Client: The target is protein-L-isoaspartate O-methyltransferase from Pseudomonadota, a protein repair enzyme. The site takes in a strand, a nearby helix and the C-terminal tail.

Target sequence: MNIEKARFNMVEQQIRPWDVLDLDVLELLFVVKREAFVPAEYQSLAFADTEIPLPGDEHMLSPKMEARILQEVAVKKHENVLEIGAGSGYMAALLAYKARHVTTVEIDPALKEMAARNLAAFGVANVDVELGNGAQGWPGAAGNAQYDVIVMSGSLPVLPDSVLQQLKVGGRLFAIVGEAPVMSAQIITRVSDTAYSSAKIFETSVKALRGALTPSQFKF

Starting minibinder, 86 residues: GEIIVRLYKGKDSYTIEFTNEKGEELSVIFRKGKKPILLFENMTPEKAEKIPKELSSILKEKQNNVKTEEDAKEAAKEILKILKKV

The predicted pose of the binder on its target:
Amino acid sequence: MNIEKARFNMVEQQIRPWDVLDLDVLELLFVVKREAFVPAEYQSLAFADTEIPLPGDEHMLSPKMEARILQEVAVKKHENVLEIGAGSGYMAALLAYKARHVTTVEIDPALKEMAARNLAAFGVANVDVELGNGAQGWPGAAGNAQYDVIVMSGSLPVLPDSVLQQLKVGGRLFAIVGEAPVMSAQIITRVSDTAYSSAKIFETSVKALRGALTPSQFKF
Amino acid sequence: GEIIVRLYKGKDSYTIEFTNEKGEELSVIFRKGKKPILLFENMTPEKAEKIPKELSSILKEKQNNVKTEEDAKEAAKEILKILKKV
Repeated sequence: MNIEKARFNMVEQQIRPWDVLDLDVLELLFVVKREAFVPAEYQSLAFADTEIPLPGDEHMLSPKMEARILQEVAVKKHENVLEIGAGSGYMAALLAYKARHVTTVEIDPALKEMAARNLAAFGVANVDVELGNGAQGWPGAAGNAQYDVIVMSGSLPVLPDSVLQQLKVGGRLFAIVGEAPVMSAQIITRVSDTAYSSAKIFETSVKALRGALTPSQFKF
Repeated sequence: GEIIVRLYKGKDSYTIEFTNEKGEELSVIFRKGKKPILLFENMTPEKAEKIPKELSSILKEKQNNVKTEEDAKEAAKEILKILKKV
């Protein structure tokens, strides 16, 4: 199979039909080569409509999921982006092509190293890959970092208020919230200092971010 | 109409989630030493503007007074009474 033919078929047969309609997003999928971020043993799955295994029992999100996330957060050139869950680095690369700067945080040292290598090899310069637990946000060196866009690249049982607080007013957060078997993919916009609006965009099920806290429900 | 209330305890917060029969949802997040966060889901712009005004007094009163599960239950009861009239 010709690689460029396979990429074209991925876009036209998987991604576009899943309501990925933004032409700049679709064009970017031809620029940021997904196979450059796929482990060597799984190269045959690079363009398949599936999650791809990564070290540590982790997975790359499916191609249509990554494209839809990129479309929905609508990153602008001047914006700073935080991603939690670097994985292979592919989502960070997509975000970085649109953003001023991307910080991506990975709890697993092996994945952090993989993401950093893949991003460097692909020539993505405006991304920092940080090692740590970002499930509660990433405050930066000064302890008060604010972001225009936040992408949570795995699910969370509930959305932590600490992550919400790191979103600038007018900023957008993508998160997959809930527990298996059905979770809600949402775009959350910070509309004022203390108010947020959430729009559900689809239902799905993905592996939870490691380090996510499970709050205790108690009876009313 | 019926409103379902769910309560959650986080590390430094209490979340009260209200869901009505139409699937409109409000989450109120009480945080130590900070103003409560309001999260609206499936709600009309009119309600999202009106509800903060209707809750302003109770949220200001409870801002620093939701420290236990019992405090969260009391706040939920008071907020619920207001939401049933909106």

Consultant: Every structure and outcome here is a computed prediction, not a measurement. Binder strand 1 pairs with the target's tail at Ser216 and Phe218, while binder strand 4 pairs with target Thr194, Tyr196 and Ser198. Each trial changes the binder and is compared with the baseline, the best design so far.

Client: Does Ile37Lys improve affinity?

Consultant: No, predicted affinity drops sharply. Ile37, on strand 4, rests against target Gln165 and Tyr196, and with lysine no reliable binding pose emerges. A charge probably suits this spot less than a compact hydrocarbon does.

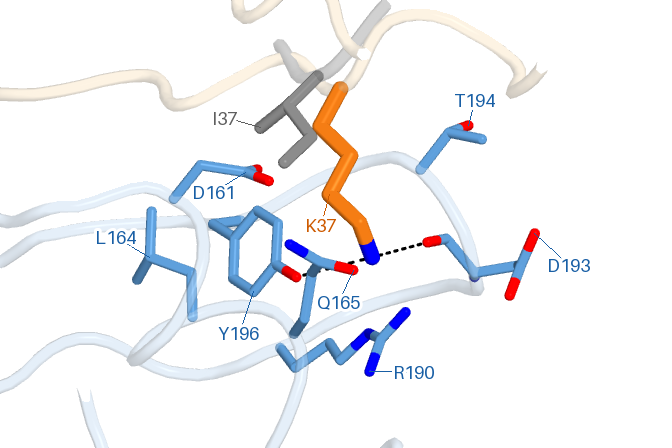
Ile37Lys, with the old side chain gray, the new one orange and target residues blue, including Gln165 and Tyr196. Each close-up shows one of several predicted models, with close polar atoms joined by dashes; the discussion ignores those that don't recur across predictions.

Client: Would Glu17Arg be worth keeping?

Consultant: Yes, predicted binding improves, and it joins the baseline. Neither side chain at this strand 2 position touches the target consistently, so the contacts don't explain the gain.

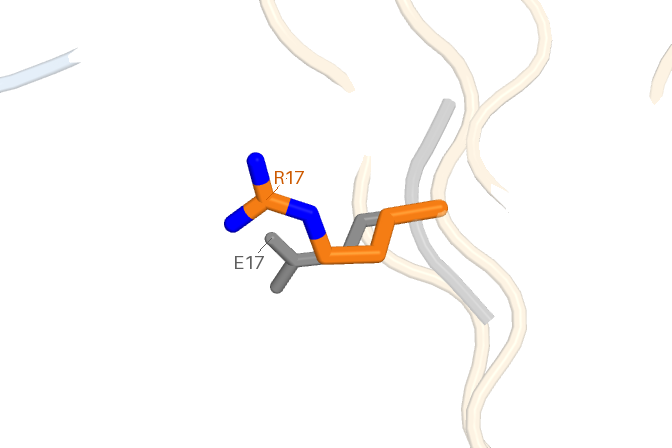
Glu17Arg, with no target residue close enough to draw.

Client: Is the effect of Val5Trp positive, negative or null?

Consultant: Strongly negative, as modelled. Val5, on strand 1, lies against target Phe220, and the variant cannot be placed with confidence. Tryptophan may be too bulky here.

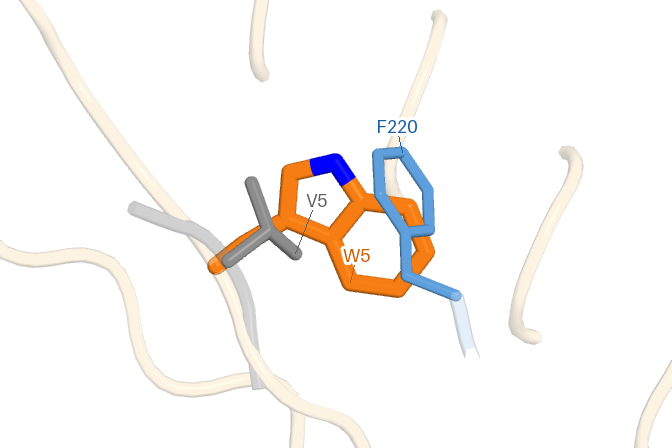
Val5Trp laid onto the earlier design's pose, beside target Phe220.

Client: Would you expect Leu7Tyr to bind less well than the baseline?

Consultant: Yes, much weaker binding is expected. Leu7 pairs its backbone with target Phe218 and nestles against that ring and Phe220. Tyrosine leaves the pose uncertain, perhaps because its ring and hydroxyl fit this nonpolar cluster poorly.

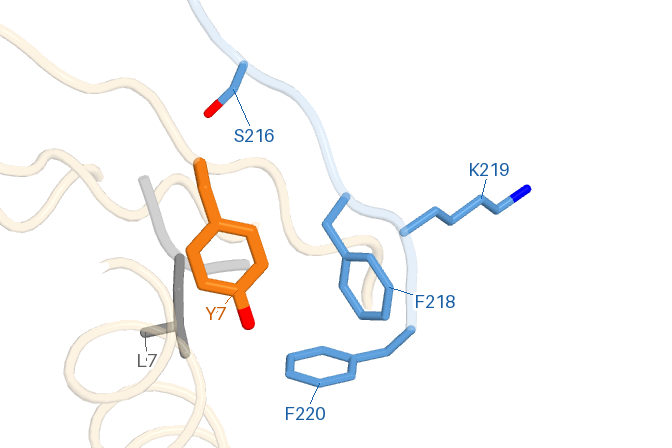
Leu7Tyr near target Phe218 and Phe220.

Client: Imagine the baseline with only Tyr8Asp changed. How would affinity compare?

Consultant: It is predicted to be far lower. Tyr8, on strand 1, leans on target Gln217, whereas aspartate gives no dependable pose. A short, charged side chain probably cannot replace the ring's broad surface.

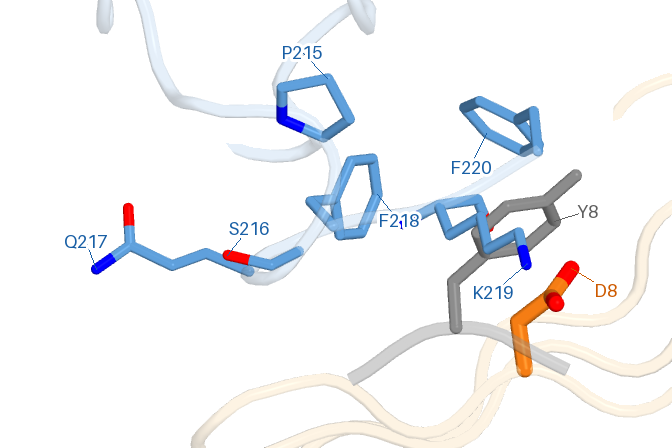
Tyr8Asp near target Pro215 and Gln217.

Client: Can you tell me whether Glu41Thr improves affinity?

Consultant: Yes, predicted affinity improves, so it is carried forward. Glu41, on strand 4, touches target Ser198 and hydrogen-bonds to Gln186. Threonine gives up that bond but touches both Ser198 and Lys200, and binder Glu25 gains a salt bridge to that target lysine. These contacts, or threonine's preference for strands, may account for the gain.

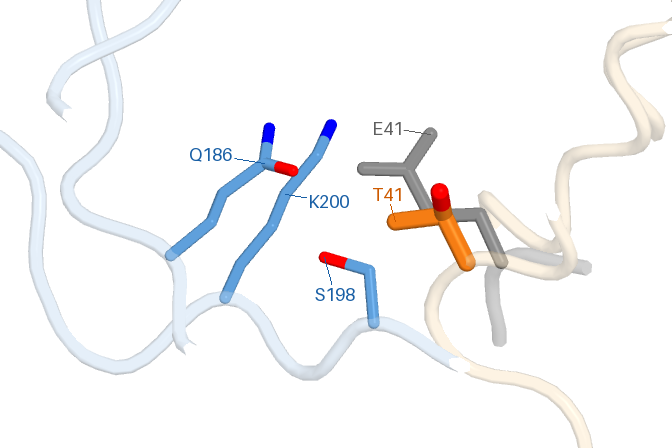
Glu41Thr with target Gln186, Ser198 and Lys200.

Client: On this baseline, would Ile37Lys be worth adopting?

Consultant: No, predicted binding declines. Isoleucine here contacts target Asp161, Gln165 and Tyr196. Lysine still reaches Tyr196, forms a salt bridge with Asp161 and hydrogen-bonds to Gln165, while binder Ile29 also meets Asp161. The polar bonds may not repay the cost of taking a charge out of water.

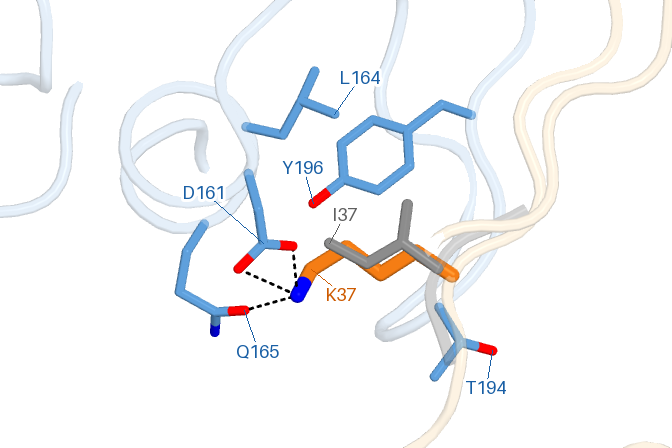
Ile37Lys among target Asp161, Gln165 and Tyr196.

Client: Is Ile37Tyr positive, negative or null?

Consultant: The prediction is strongly negative. Isoleucine's fit against target Asp161, Gln165 and Tyr196 gives way to an unreliable pose. Together with lysine, this suggests that longer, polar-tipped side chains fit badly.

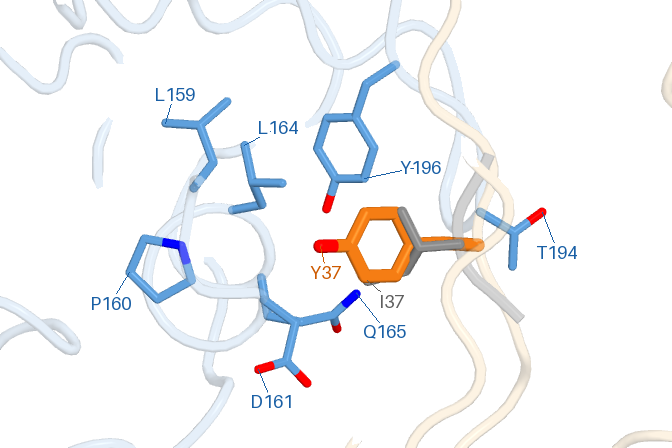
Ile37Tyr near target Asp161, Gln165 and Tyr196.

Client: Should we anticipate weaker binding from Gly10Leu?

Consultant: No, better binding is predicted, making this the baseline. Gly10, on strand 1, only grazes target Pro215. Leucine reaches Val158, Pro160, Leu213 and Pro215, and covering that hydrophobic patch plausibly outweighs the lost contact between binder Lys9 and target Phe218.

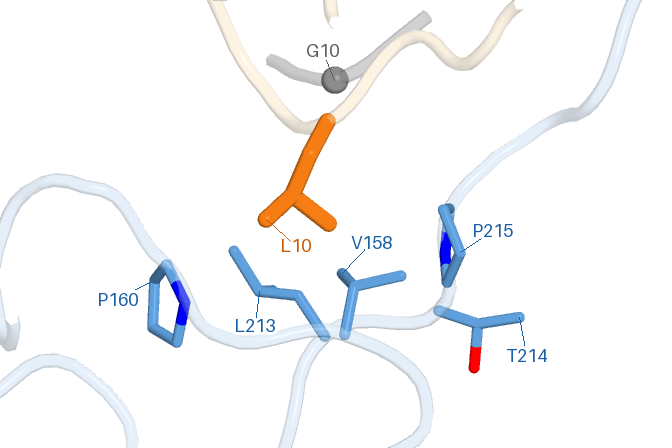
Gly10Leu with target Val158, Pro160, Leu213 and Pro215.

Client: Suppose only Tyr14Phe differs. How does affinity compare?

Consultant: Predicted affinity is comparable, so tyrosine stays. Either ring on strand 2 sits against target Phe218, suggesting that the hydroxyl adds little.

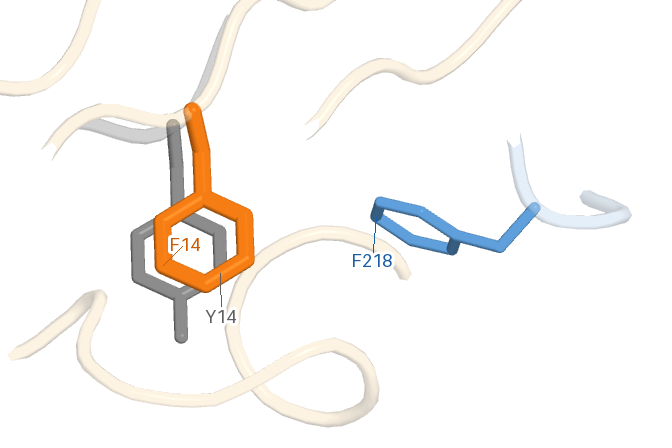
Tyr14Phe beside target Phe218.

Client: Does Arg31Pro raise affinity?

Consultant: Yes, computed affinity rises, and the baseline takes it up. Arginine in this binder loop touches target Asp161 and Gln165, but proline only Asp161. Elsewhere, binder Tyr8 meets target Val158, and binder Ser13 and Lys34 gain hydrogen bonds to Asp161 and Gln165 respectively. Proline may stiffen the loop and help seat its surroundings.

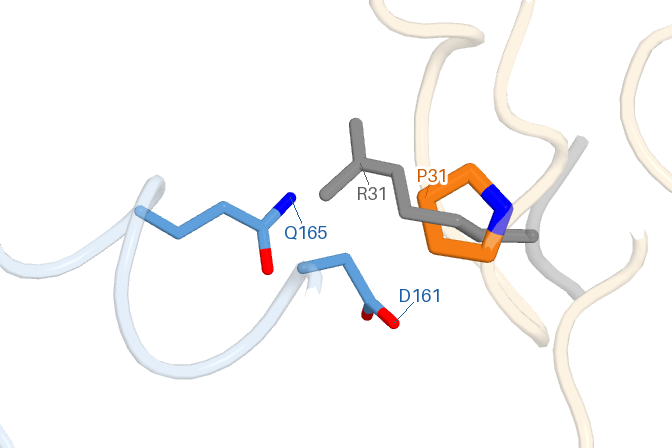
Arg31Pro with target Asp161 and Gln165.

Client: Is Asn42Ala worth keeping?

Consultant: Not especially; predicted binding barely changes, and it is left out. Both loop residues hydrogen-bond to target Ser198 backbone to backbone, which needs no particular side chain. Binder Ile29 gains contact with target Asp161, and binder Lys35 a salt bridge with target Asp193, without evident benefit.

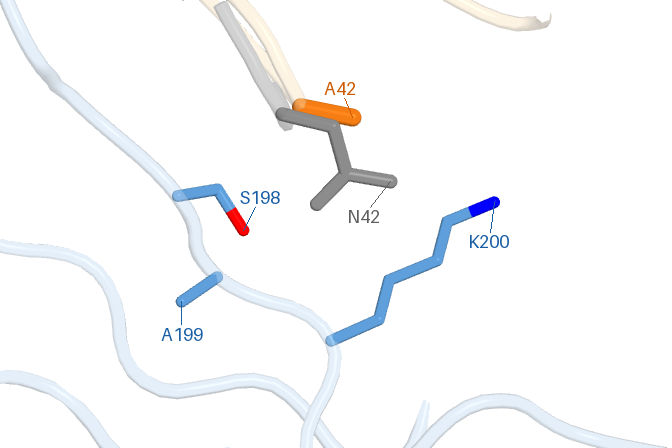
Asn42Ala near target Ser198, Ala199 and Lys200.

Client: Would you call Lys34Tyr positive, negative or null?

Consultant: Null in the prediction, so lysine remains. This binder loop trades a hydrogen bond to target Gln165 for packing against it, and binder Ile29 picks up target Asp161. The exchange seems roughly even.

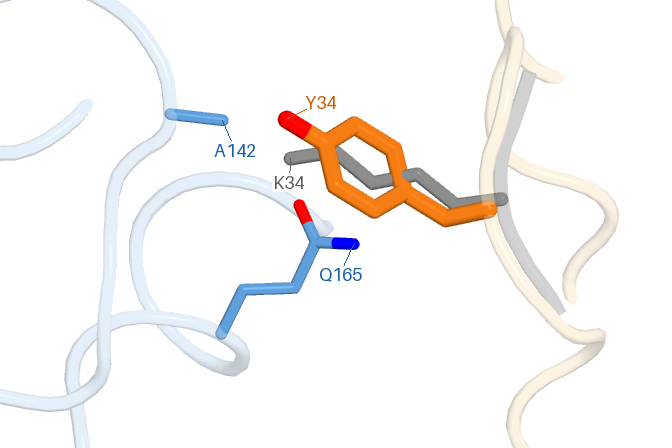
Lys34Tyr with target Ala142 and Gln165.

Client: Would Leu10Met be expected to bind less well than the baseline?

Consultant: Yes, weaker binding is expected. Both residues touch target Val158, Pro160, Leu213 and Pro215, so the contacts alone don't explain it. Branched leucine may fit more snugly than flexible methionine.

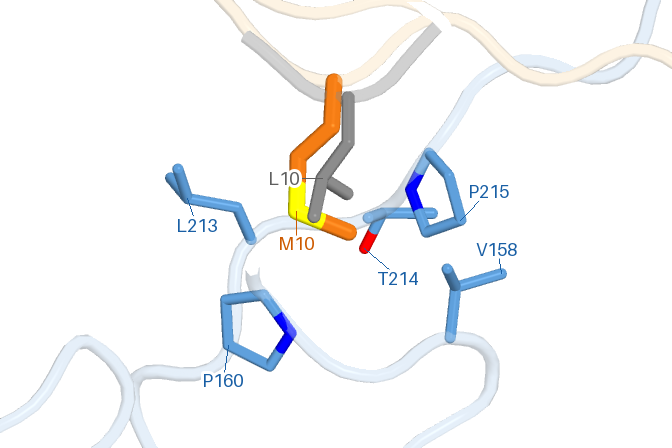
Leu10Met with target Val158, Pro160, Leu213 and Pro215.

Client: Picture a version differing only by Asn42Thr. Where does its affinity stand?

Consultant: Roughly unchanged, as computed, and asparagine stays. The backbone bond to target Ser198 persists, as with alanine, so the side chain seems secondary.

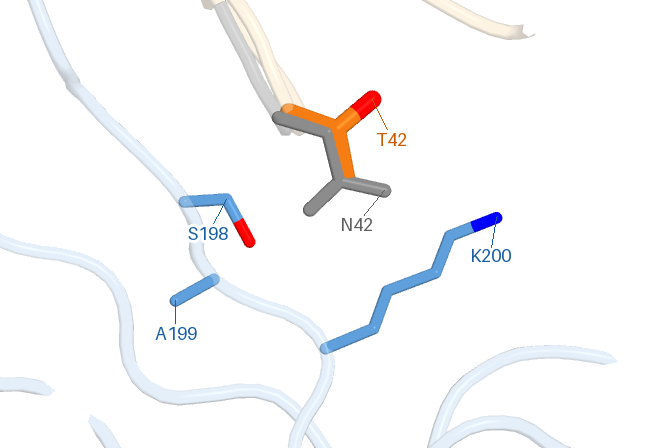
Asn42Thr near target Ser198, Ala199 and Lys200.

Client: Is affinity improved by Phe40Asn?

Consultant: No, predicted affinity is steady, and phenylalanine is retained. Strand 4 keeps its backbone bonds to target Tyr196 and Ser198. Asparagine also touches target Ser197 and hydrogen-bonds to it and to the Tyr196 backbone, while the salt bridge from binder Glu25 to target Lys200 reappears. These bonds may merely replace ones made with water.

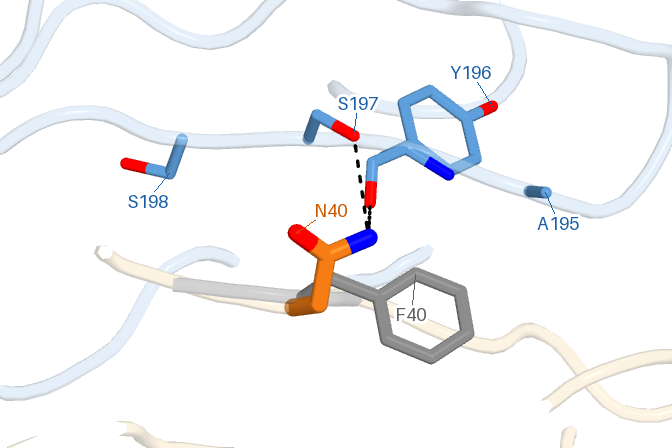
Phe40Asn along target Tyr196, Ser197 and Ser198.

Client: If Tyr14Trp were adopted, would it earn its place?

Consultant: Not especially; modelled binding hardly moves, so it is set aside. Tryptophan keeps the contact with target Phe218, but Ala72 and Lys73 on binder helix 2 lose theirs, and binder Glu25 again pairs with target Lys200. The larger ring may simply take over from the helix.

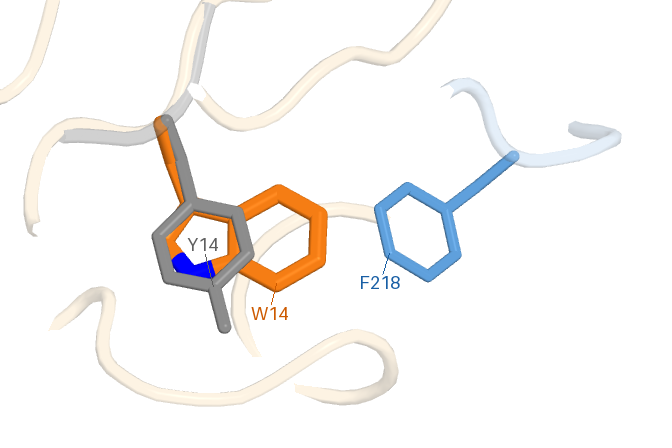
Tyr14Trp beside target Phe218.

Client: Which design comes out best overall?

Consultant: The one carrying Gly10Leu/Glu17Arg/Arg31Pro/Glu41Thr. It is predicted to bind far better than the start, with a confidently modelled interface.

Final sequence: GEIIVRLYKLKDSYTIRFTNEKGEELSVIFPKGKKPILLFTNMTPEKAEKIPKELSSILKEKQNNVKTEEDAKEAAKEILKILKKV

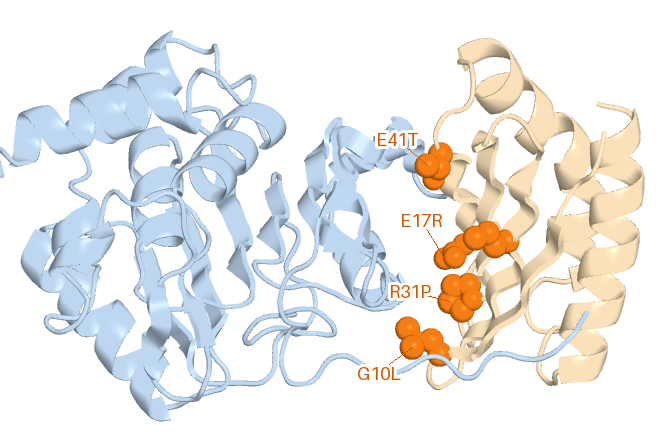
The whole final complex, target pale blue and binder pale orange, with side chains that differ from the start as orange spheres.

Client: So what does this target want from a binder?

Consultant: The predictions favor backbone pairing through binder strands 1 and 4, supported by well-sized nonpolar side chains. Binder Val5 and Leu7, an aromatic ring at 14 and helix 2 gather around target Phe218 and Phe220, with binder Tyr8 against target Gln217. Leucine at binder position 10 suits the patch around target Pro160 and Leu213, and isoleucine at 37 suits target Gln165 and Tyr196. In the binder, Pro31, Thr41 and, for unclear reasons, Arg17 are also favored, while positions 34, 40 and 42 tolerate the changes tried.

The predictions argue against large rings at binder positions 5, 7 and 37, aspartate at 8, methionine at 10 and lysine at 37. Extra hydrogen bonds or salt bridges do not by themselves promise better predicted binding.